A binder at this site has to satisfy a mixed surface, where helices present both hydrophobic and charged side chains and nearby loops expose polar backbone. The target is a DUF86 domain-containing protein from an unclassified Devosia, and the binder is a nanobody.

Target: MIDERLAVYLDVMKDASAHAMAFVEGLSKDEFLRDEKTKAAVAMCFIRIGEGTARIEQRLPDFIAGHPDWPWNEIRAMRNRSAHDYEQLNFDTIWVTLHTSVPRLYALIDALGPLDPRDHSGS

Starting nanobody: QVQLQESGGGLVEAGGSLRLSCLGSGLIPNLLEMGWFRQAPGKEREFVASINGIWGTTNYADSVKGRFTISRDNAKNTVYLQMSSLKPEDTAVYYCAGRDHRSRRVWGQGTQVTVSS

Co-folded model of the target and the binder:
């Protein structure tokens, strides 16, 4: 049985992960690095993932402790600390993260099952 | 297979400055987090500073705030530690550390910083 707050946080993170993967589908790394609109969209997805993680850490630390095999360090690394530093973002690191930590996070959340039964019916 | 190589250590008088560099190399050169730790003789290794590999956000130990600055050069996969107003208490081996996309901790070999009074 999932806490309602946890379900909201995880659903936002799952949605943001899915969007980030969809936005770069079919792009090469060089195409991504030249695509300012897609880079901005992906950065926003990382902000959403990081905010969800911060809420879980703050309000639901037992979930963190109960899932030591989840890649919390990688997920924390997605947390945005400053929006005015957009031009300083490391988009090479973001590209690697899109193809490693993001799909892992999506799969881990998806394995928990429906987070809101009214919004999800099988996946 | 990420490797970290420190440079810039040495002997400096109290009140002086040094700049340490940490070059990351290997198959996955872009680490999620990079930072510096230090270990004085007979003491435990302690945190000094870190920088987030994606956002560039920094964090510092209280003992070095206002005197040390961590920064990065994205193009070179290099992290710097600018140390100013050095004190004899800053004498230590300084280690660069990183965290890859599998949460594995990577350490450099260390570089000696000696601050004479």
């Amino acid at each position: 049985m999932i806490d309602e707050r946890l379900a909201v946080y995880l659903d936002v993170m799952k949605d943001a992960s899915a969007h980030a993967m969809a936005f770069v589908e079919g792009l090469s790394k060089d195409e991504f690095l030249r695509d300012e609109k897609t880079k901005a969209a992906v950065a926003m997805c990382f902000i959403r993932i990081g905010e969800g993680t911060a809420r879980i850490e703050q309000r639901l630390p037992d979930f963190i402790a109960g899932h030591p095999d989840w890649p919390w360090n990688e997920i924390r690394a997605m947390r945005n600390r400053s929006a005015h530093d957009y031009e300083q973002l490391n988009f090479d690191t973001i590209w690697v993260t899109l193809h490693t930590s993001v799909p892992r996070l999506y799969a881990l959340i998806d394995a928990l099952g429906p987070l809101d039964p009214r919004d999800h019916s099988g996946s | 297979q990420v490797q970290l190589q420190e440079s810039g250590g040495g002997l400096v008088e109290a009140g002086g400055s040094l700049r340490l560099s940490c070059l990351g190399s290997g198959l996955i050169p872009n680490l999620l987090e990079m930072g510096w730790f230090r270990q004085a003789p007979g003491k435990e290794r302690e945190f000094v500073a870190s920088i987030n590999g994606i956002w560039g956000t920094t964090n510092y130990a209280d003992s070095v705030k206002g005197r040390f600055t961590i920064s990065r050069d994205n193009a070179k996969n290099t992290v710097y530690l600018q140390m100013s107003s050095l004190k004899p208490e800053d004498t230590a081996v300084y280690y660069c550390a990183g965290r890859d996309h599998r949460s594995r901790r990577v350490w450099g070999q260390g570089t000696q910083v000696t601050v004479s009074s």

All structures and binding changes here are computer predictions, not laboratory measurements. Numbering is sequential along each chain and follows no antibody scheme.

Initially, the binder's CDR2 sets I54 and W55 against hydrophobic target residues including F46, I47, M78 and I94, while H101 in CDR3 rests on target V96 and T97. Each round edits the parent, the best design so far, which only an improvement replaces.

## Round 1

L32T+I54V+R102L touches all three CDRs. L32 in CDR1 rests on target E74 and A77, I54 on target F46, T93 and I94, and R102 grazes target E74 and R104. For this variant, predicted binding strength shrinks. No reliable pose emerges, so the cause stays open.

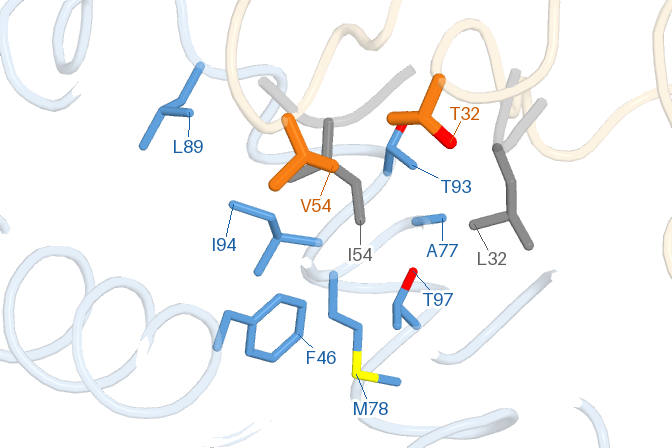
I54V and L32T overlaid on the parent's pose, with old side chains gray, new ones orange and target residues, including F46, A77 and I94, blue. These views use one predicted model apiece and draw its polar contacts as dashes; the text goes by what most predictions agree on, which may be fewer bonds.

## Round 2

In G53L+R99K+S103L, G53 of CDR2 starts out brushing target N90 and T93. In CDR3, R99 leans on target N73 and S103 hydrogen-bonds to target E74. The computed verdict is unfavorable. The binder's placement becomes uncertain, and no single edit can be blamed.

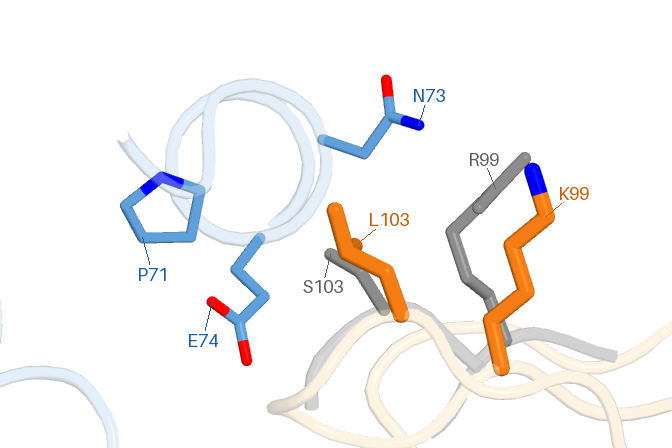
S103L and R99K beside target P71, N73 and E74.

## Round 3

G53N+S103T puts polar replacements at the glycine near target T93 and the serine bonded to target E74. The predicted outcome for target engagement is a loss. With no dependable pose, contacts cannot explain it.

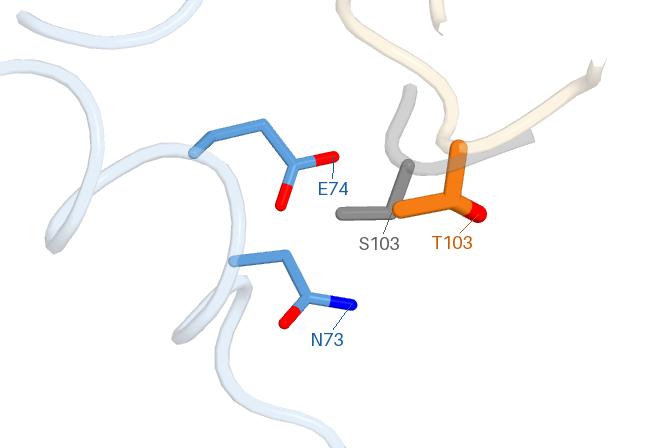
S103T with target N73 and E74.

## Round 4

R99L replaces the CDR3 arginine lying against target N73. This binder is predicted to bind more strongly than the parent and takes its place. Leucine keeps the contact, which suggests that a compact nonpolar side chain serves here without the flexibility and desolvation cost of arginine.

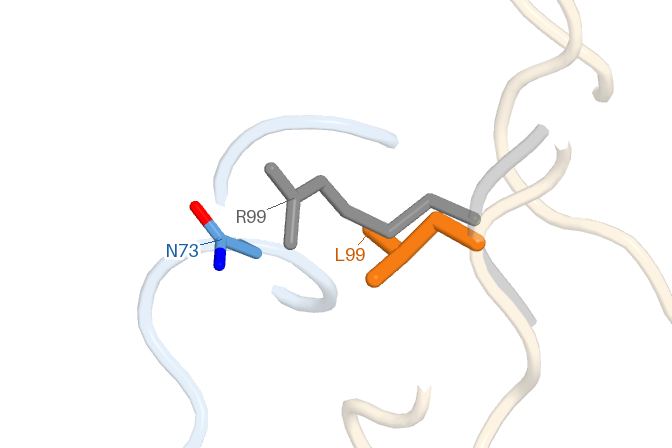
R99L next to target N73.

## Round 5

R102F changes another CDR3 arginine, which only skims target E74. Modelled binding strength grows, and the edit is kept. F102 settles on target T100, whose methyl group plausibly offers the ring some nonpolar surface.

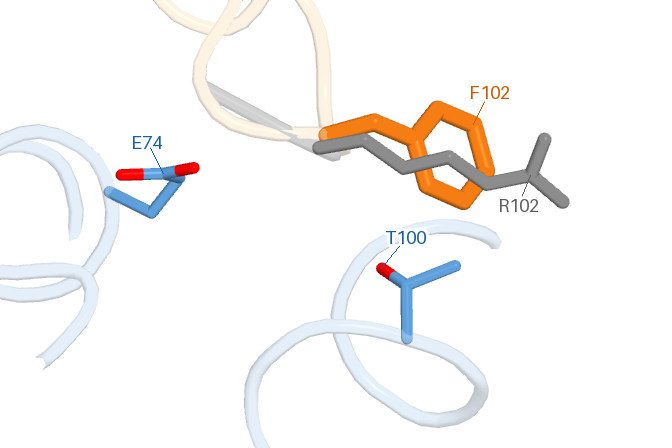
R102F with target E74 and T100.

## Round 6

G53Y adds a ring where the CDR2 backbone now hydrogen-bonds to target T93. The predicted verdict is unfavorable. Y53 merely grazes target N90 and T93, while binder I28, N30 and N74 lose contacts with target V96, T93 and N90, respectively. The bulk probably prevents a close approach.

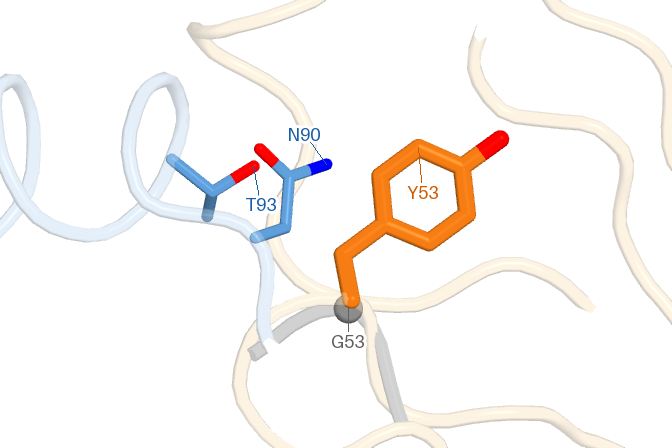
G53Y beside target N90 and T93.

## Round 7

G53A+F102V alters the glycine bonded to target T93 and the ring on target T100. The computed outcome is a large loss. Both interactions disappear, as does packing by binder I28 and N30. Even a methyl may crowd position 53, but the missing ring could matter too.

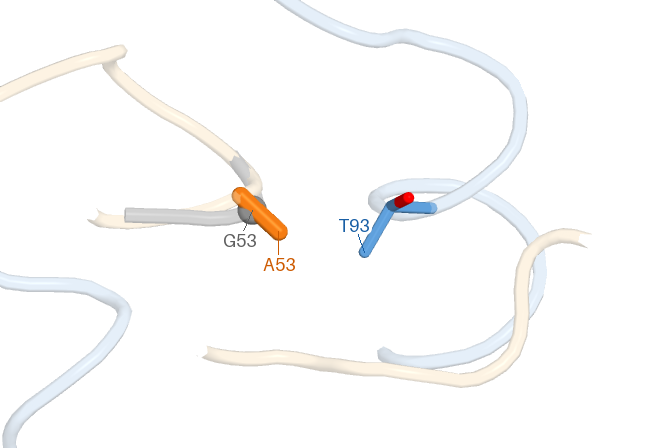
G53A near target T93.

## Round 8

N52F+I54L+F102Y edits CDR2's N52, which hydrogen-bonds to the backbone of target A77, along with I54 in its hydrophobic patch and F102 on target T100. This binder is expected to bind far more weakly than the parent. It has no trustworthy pose, though losing the N52 bond is one possible cause.

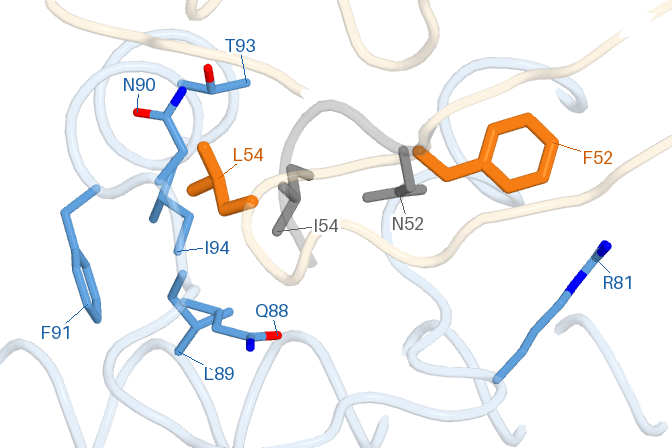
I54L and N52F overlaid on the parent's pose, near target R81, N90 and I94.

## Round 9

S103K replaces the serine that bonds to target E74 through both side chain and backbone. Predicted binding strength shrinks. Lysine reaches the backbone of target D69 and W70 and lies against P71 and E74, but gives up the side-chain bond to E74 and approaches target R104. Repulsion between positive charges may outweigh the added contacts.

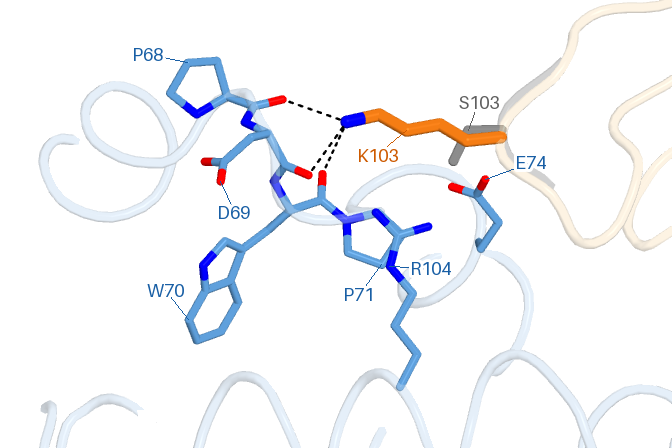
S103K among target D69, W70, P71, E74 and R104.

## Round 10

S103N+R105Y changes that serine at target E74 and a CDR3 arginine that hardly reaches target N73. The modelled verdict is favorable, and both edits carry forward. N103 fits against target P71 and E74, keeping its backbone bond, and Y105 rests on target N73. Binder H101 gains a backbone bond to target R104, although binder W55 stops packing on target M78 and binder R72 loses its bond to target Q88. Neutral packing probably suits this area, but the credit cannot be divided.

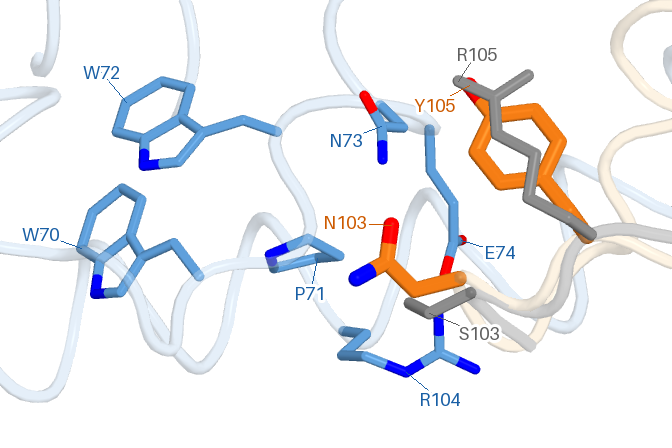
S103N and R105Y with target P71, N73, E74 and R104.

## Round 11

N52M+D100Y swaps the amide bonded to target A77 and a CDR3 aspartate glancing off target E74. The predicted outcome is a large loss, with no settled pose. Methionine cannot donate the amide's hydrogen bond, which echoes round 8, but D100Y may contribute.

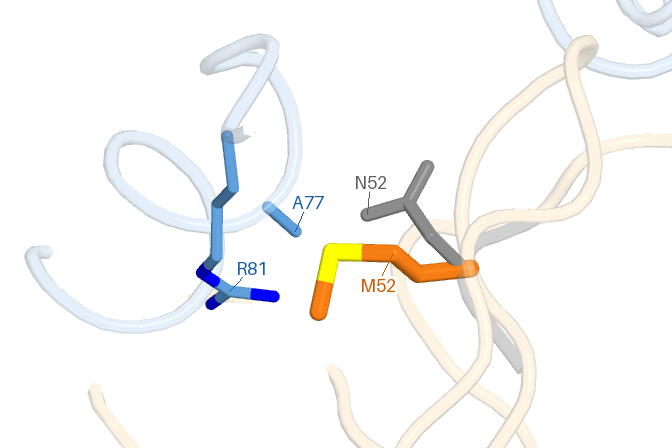
N52M overlaid on the parent's pose, beside target A77 and R81.

## Round 12

I54L shifts a branch in the side chain nestled against target F46, M78 and I94. This binder is predicted to bind about as strongly as the parent, so I54 stays. Leucine retains those contacts and the backbone bond to target N90, and also touches target T93. The patch appears to accept either isomer.

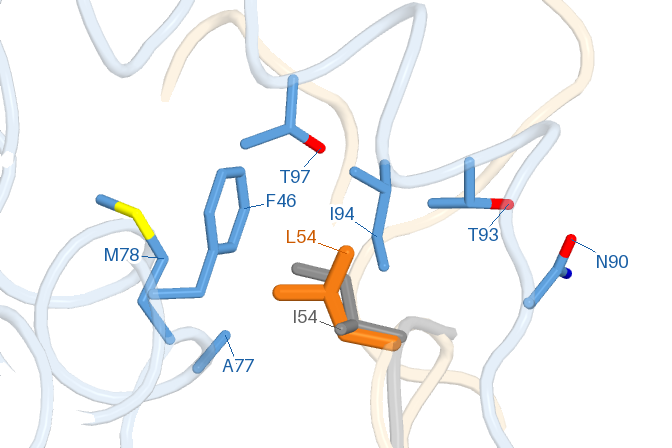
I54L against target F46, M78, T93 and I94.

## Round 13

G53Y returns, in a parent whose glycine backbone bonds to both target N90 and T93. Computed binding strength shrinks. The T93 bond goes, and binder I28 and N74 again lose contacts with target V96 and N90. Crowding remains the likely reason.

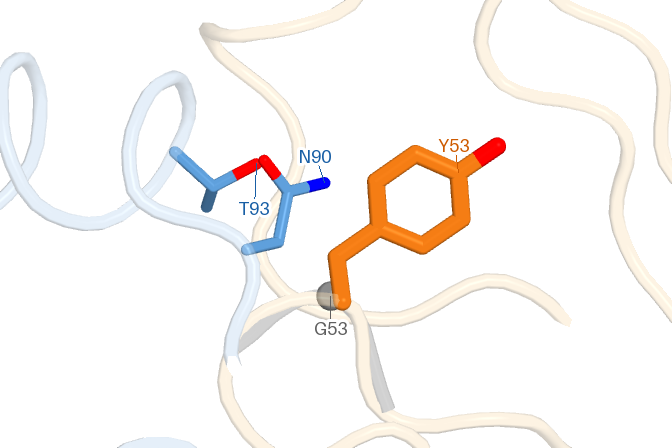
G53Y with target N90 and T93.

## Round 14

L99R restores arginine where leucine lies on target N73. The predicted verdict is strongly unfavorable. Arginine only brushes target N73 and E74, while binder N103 loses its packing on target P71 and E74, and binder I28 leaves target V96. Leucine seems to help seat the surrounding loop.

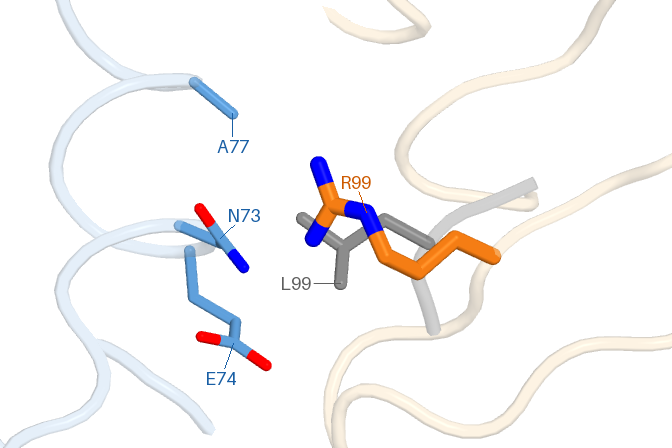
L99R near target N73, E74 and A77.

## Round 15

L32Y enlarges the CDR1 leucine resting on target E74. The modelled outcome for engagement is a large loss. No credible pose remains to inspect, but the ring may be too big for this spot.

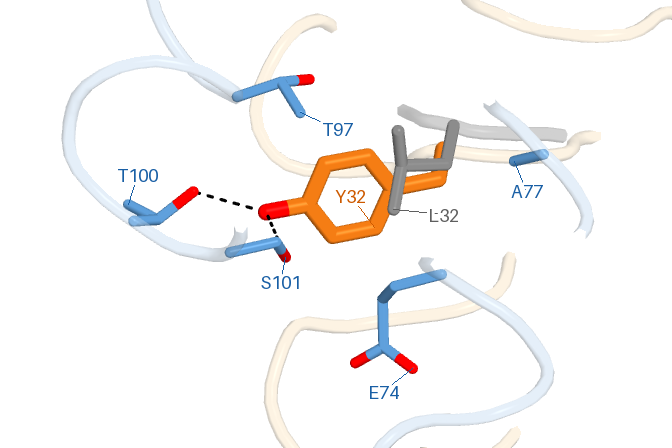
L32Y with target E74, A77, T97 and T100.

## Round 16

L31G+L32F+I54V alters L31, just within reach of target T93, L32 on target E74, and I54 on target F46, M78 and I94. This binder is expected to bind far more weakly than the parent, and its placement is unresolved. Round 15 makes the ring at position 32 a suspect, without clearing the other edits.

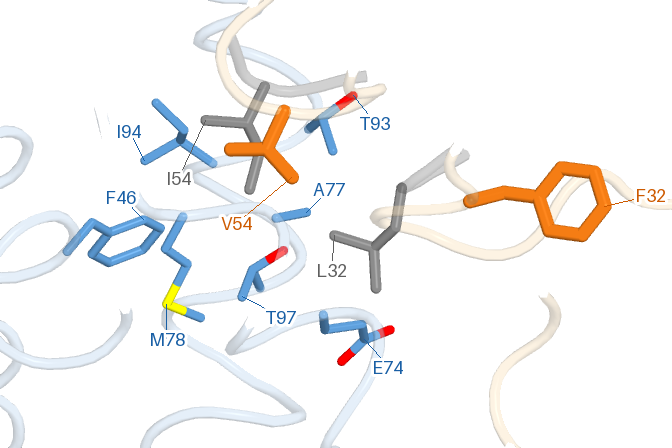
I54V and L32F among target F46, E74, M78 and I94.

## Round 17

P29N+G56Q+T57S edits a CDR1 proline with no lasting contact and two CDR2 residues, G56 skimming target Q88 and T57 skimming target N80 and S82. Predicted binding strength grows, and all three edits are kept. N29 hydrogen-bonds to target N90 and T93 and leans on D92. Q56 bonds to the backbone of target Q88 and lies against N90, while S57 stays peripheral. The new polar contacts plausibly outweigh lost packing by binder I28 and N30, though no edit is tested alone.

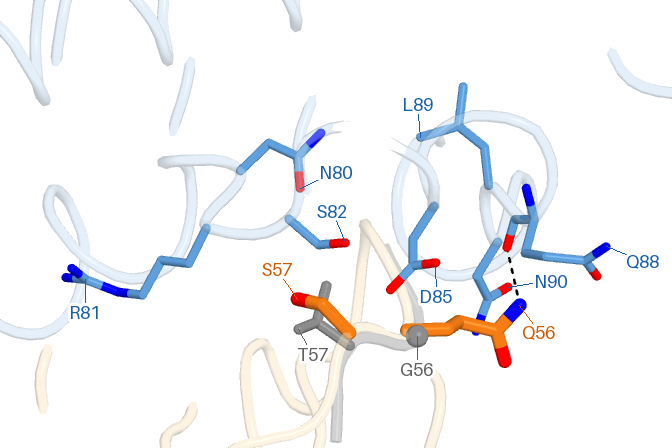
T57S and G56Q beside target N80, S82, Q88 and N90.

## What the target wants

The best design carries P29N+G56Q+T57S+R99L+R102F+S103N+R105Y and is predicted to bind far better than the starting nanobody, with a confidently modelled interface.

Final nanobody: QVQLQESGGGLVEAGGSLRLSCLGSGLINNLLEMGWFRQAPGKEREFVASINGIWQSTNYADSVKGRFTISRDNAKNTVYLQMSSLKPEDTAVYYCAGLDHFNRYVWGQGTQVTVSS

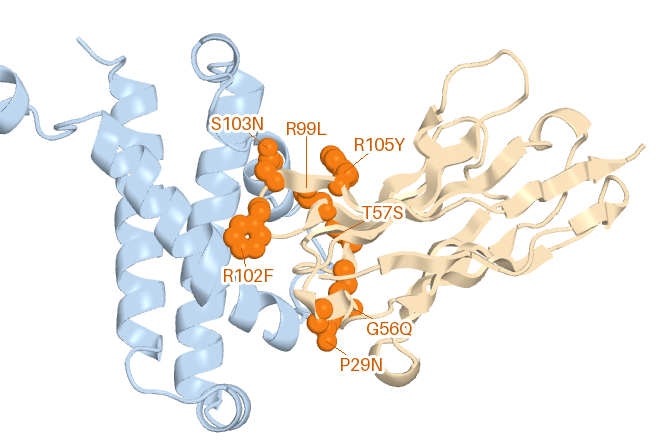
The whole final complex, with the target pale blue, the binder pale orange and side chains that differ from the start as orange spheres.

The predictions favor a close-fitting CDR2. Binder W55 and an isoleucine or leucine at 54 cover the hydrophobic patch around target F46, glycine at 53 lets the backbone reach target N90 and T93, and N52 bonds to the backbone of target A77. Amides at binder 29 and 56 appear to suit the polar rim around target N90.

In CDR3, the predictions favor neutral side chains despite the nearby acidic E74 of the target. Leucine at 99 and phenylalanine at 102 each help alone, although F102 is not among the final design's main contacts. N103 and Y105 help as a pair, and H101 holds target V96, T97 and T100.

The clearest things to avoid in the binder are arginine at 99, lysine at 103, and tyrosine at 53 or in place of L32. Other replacements of G53, and hydrophobic replacements of N52, also fare poorly in the predictions, though they appear only alongside other edits.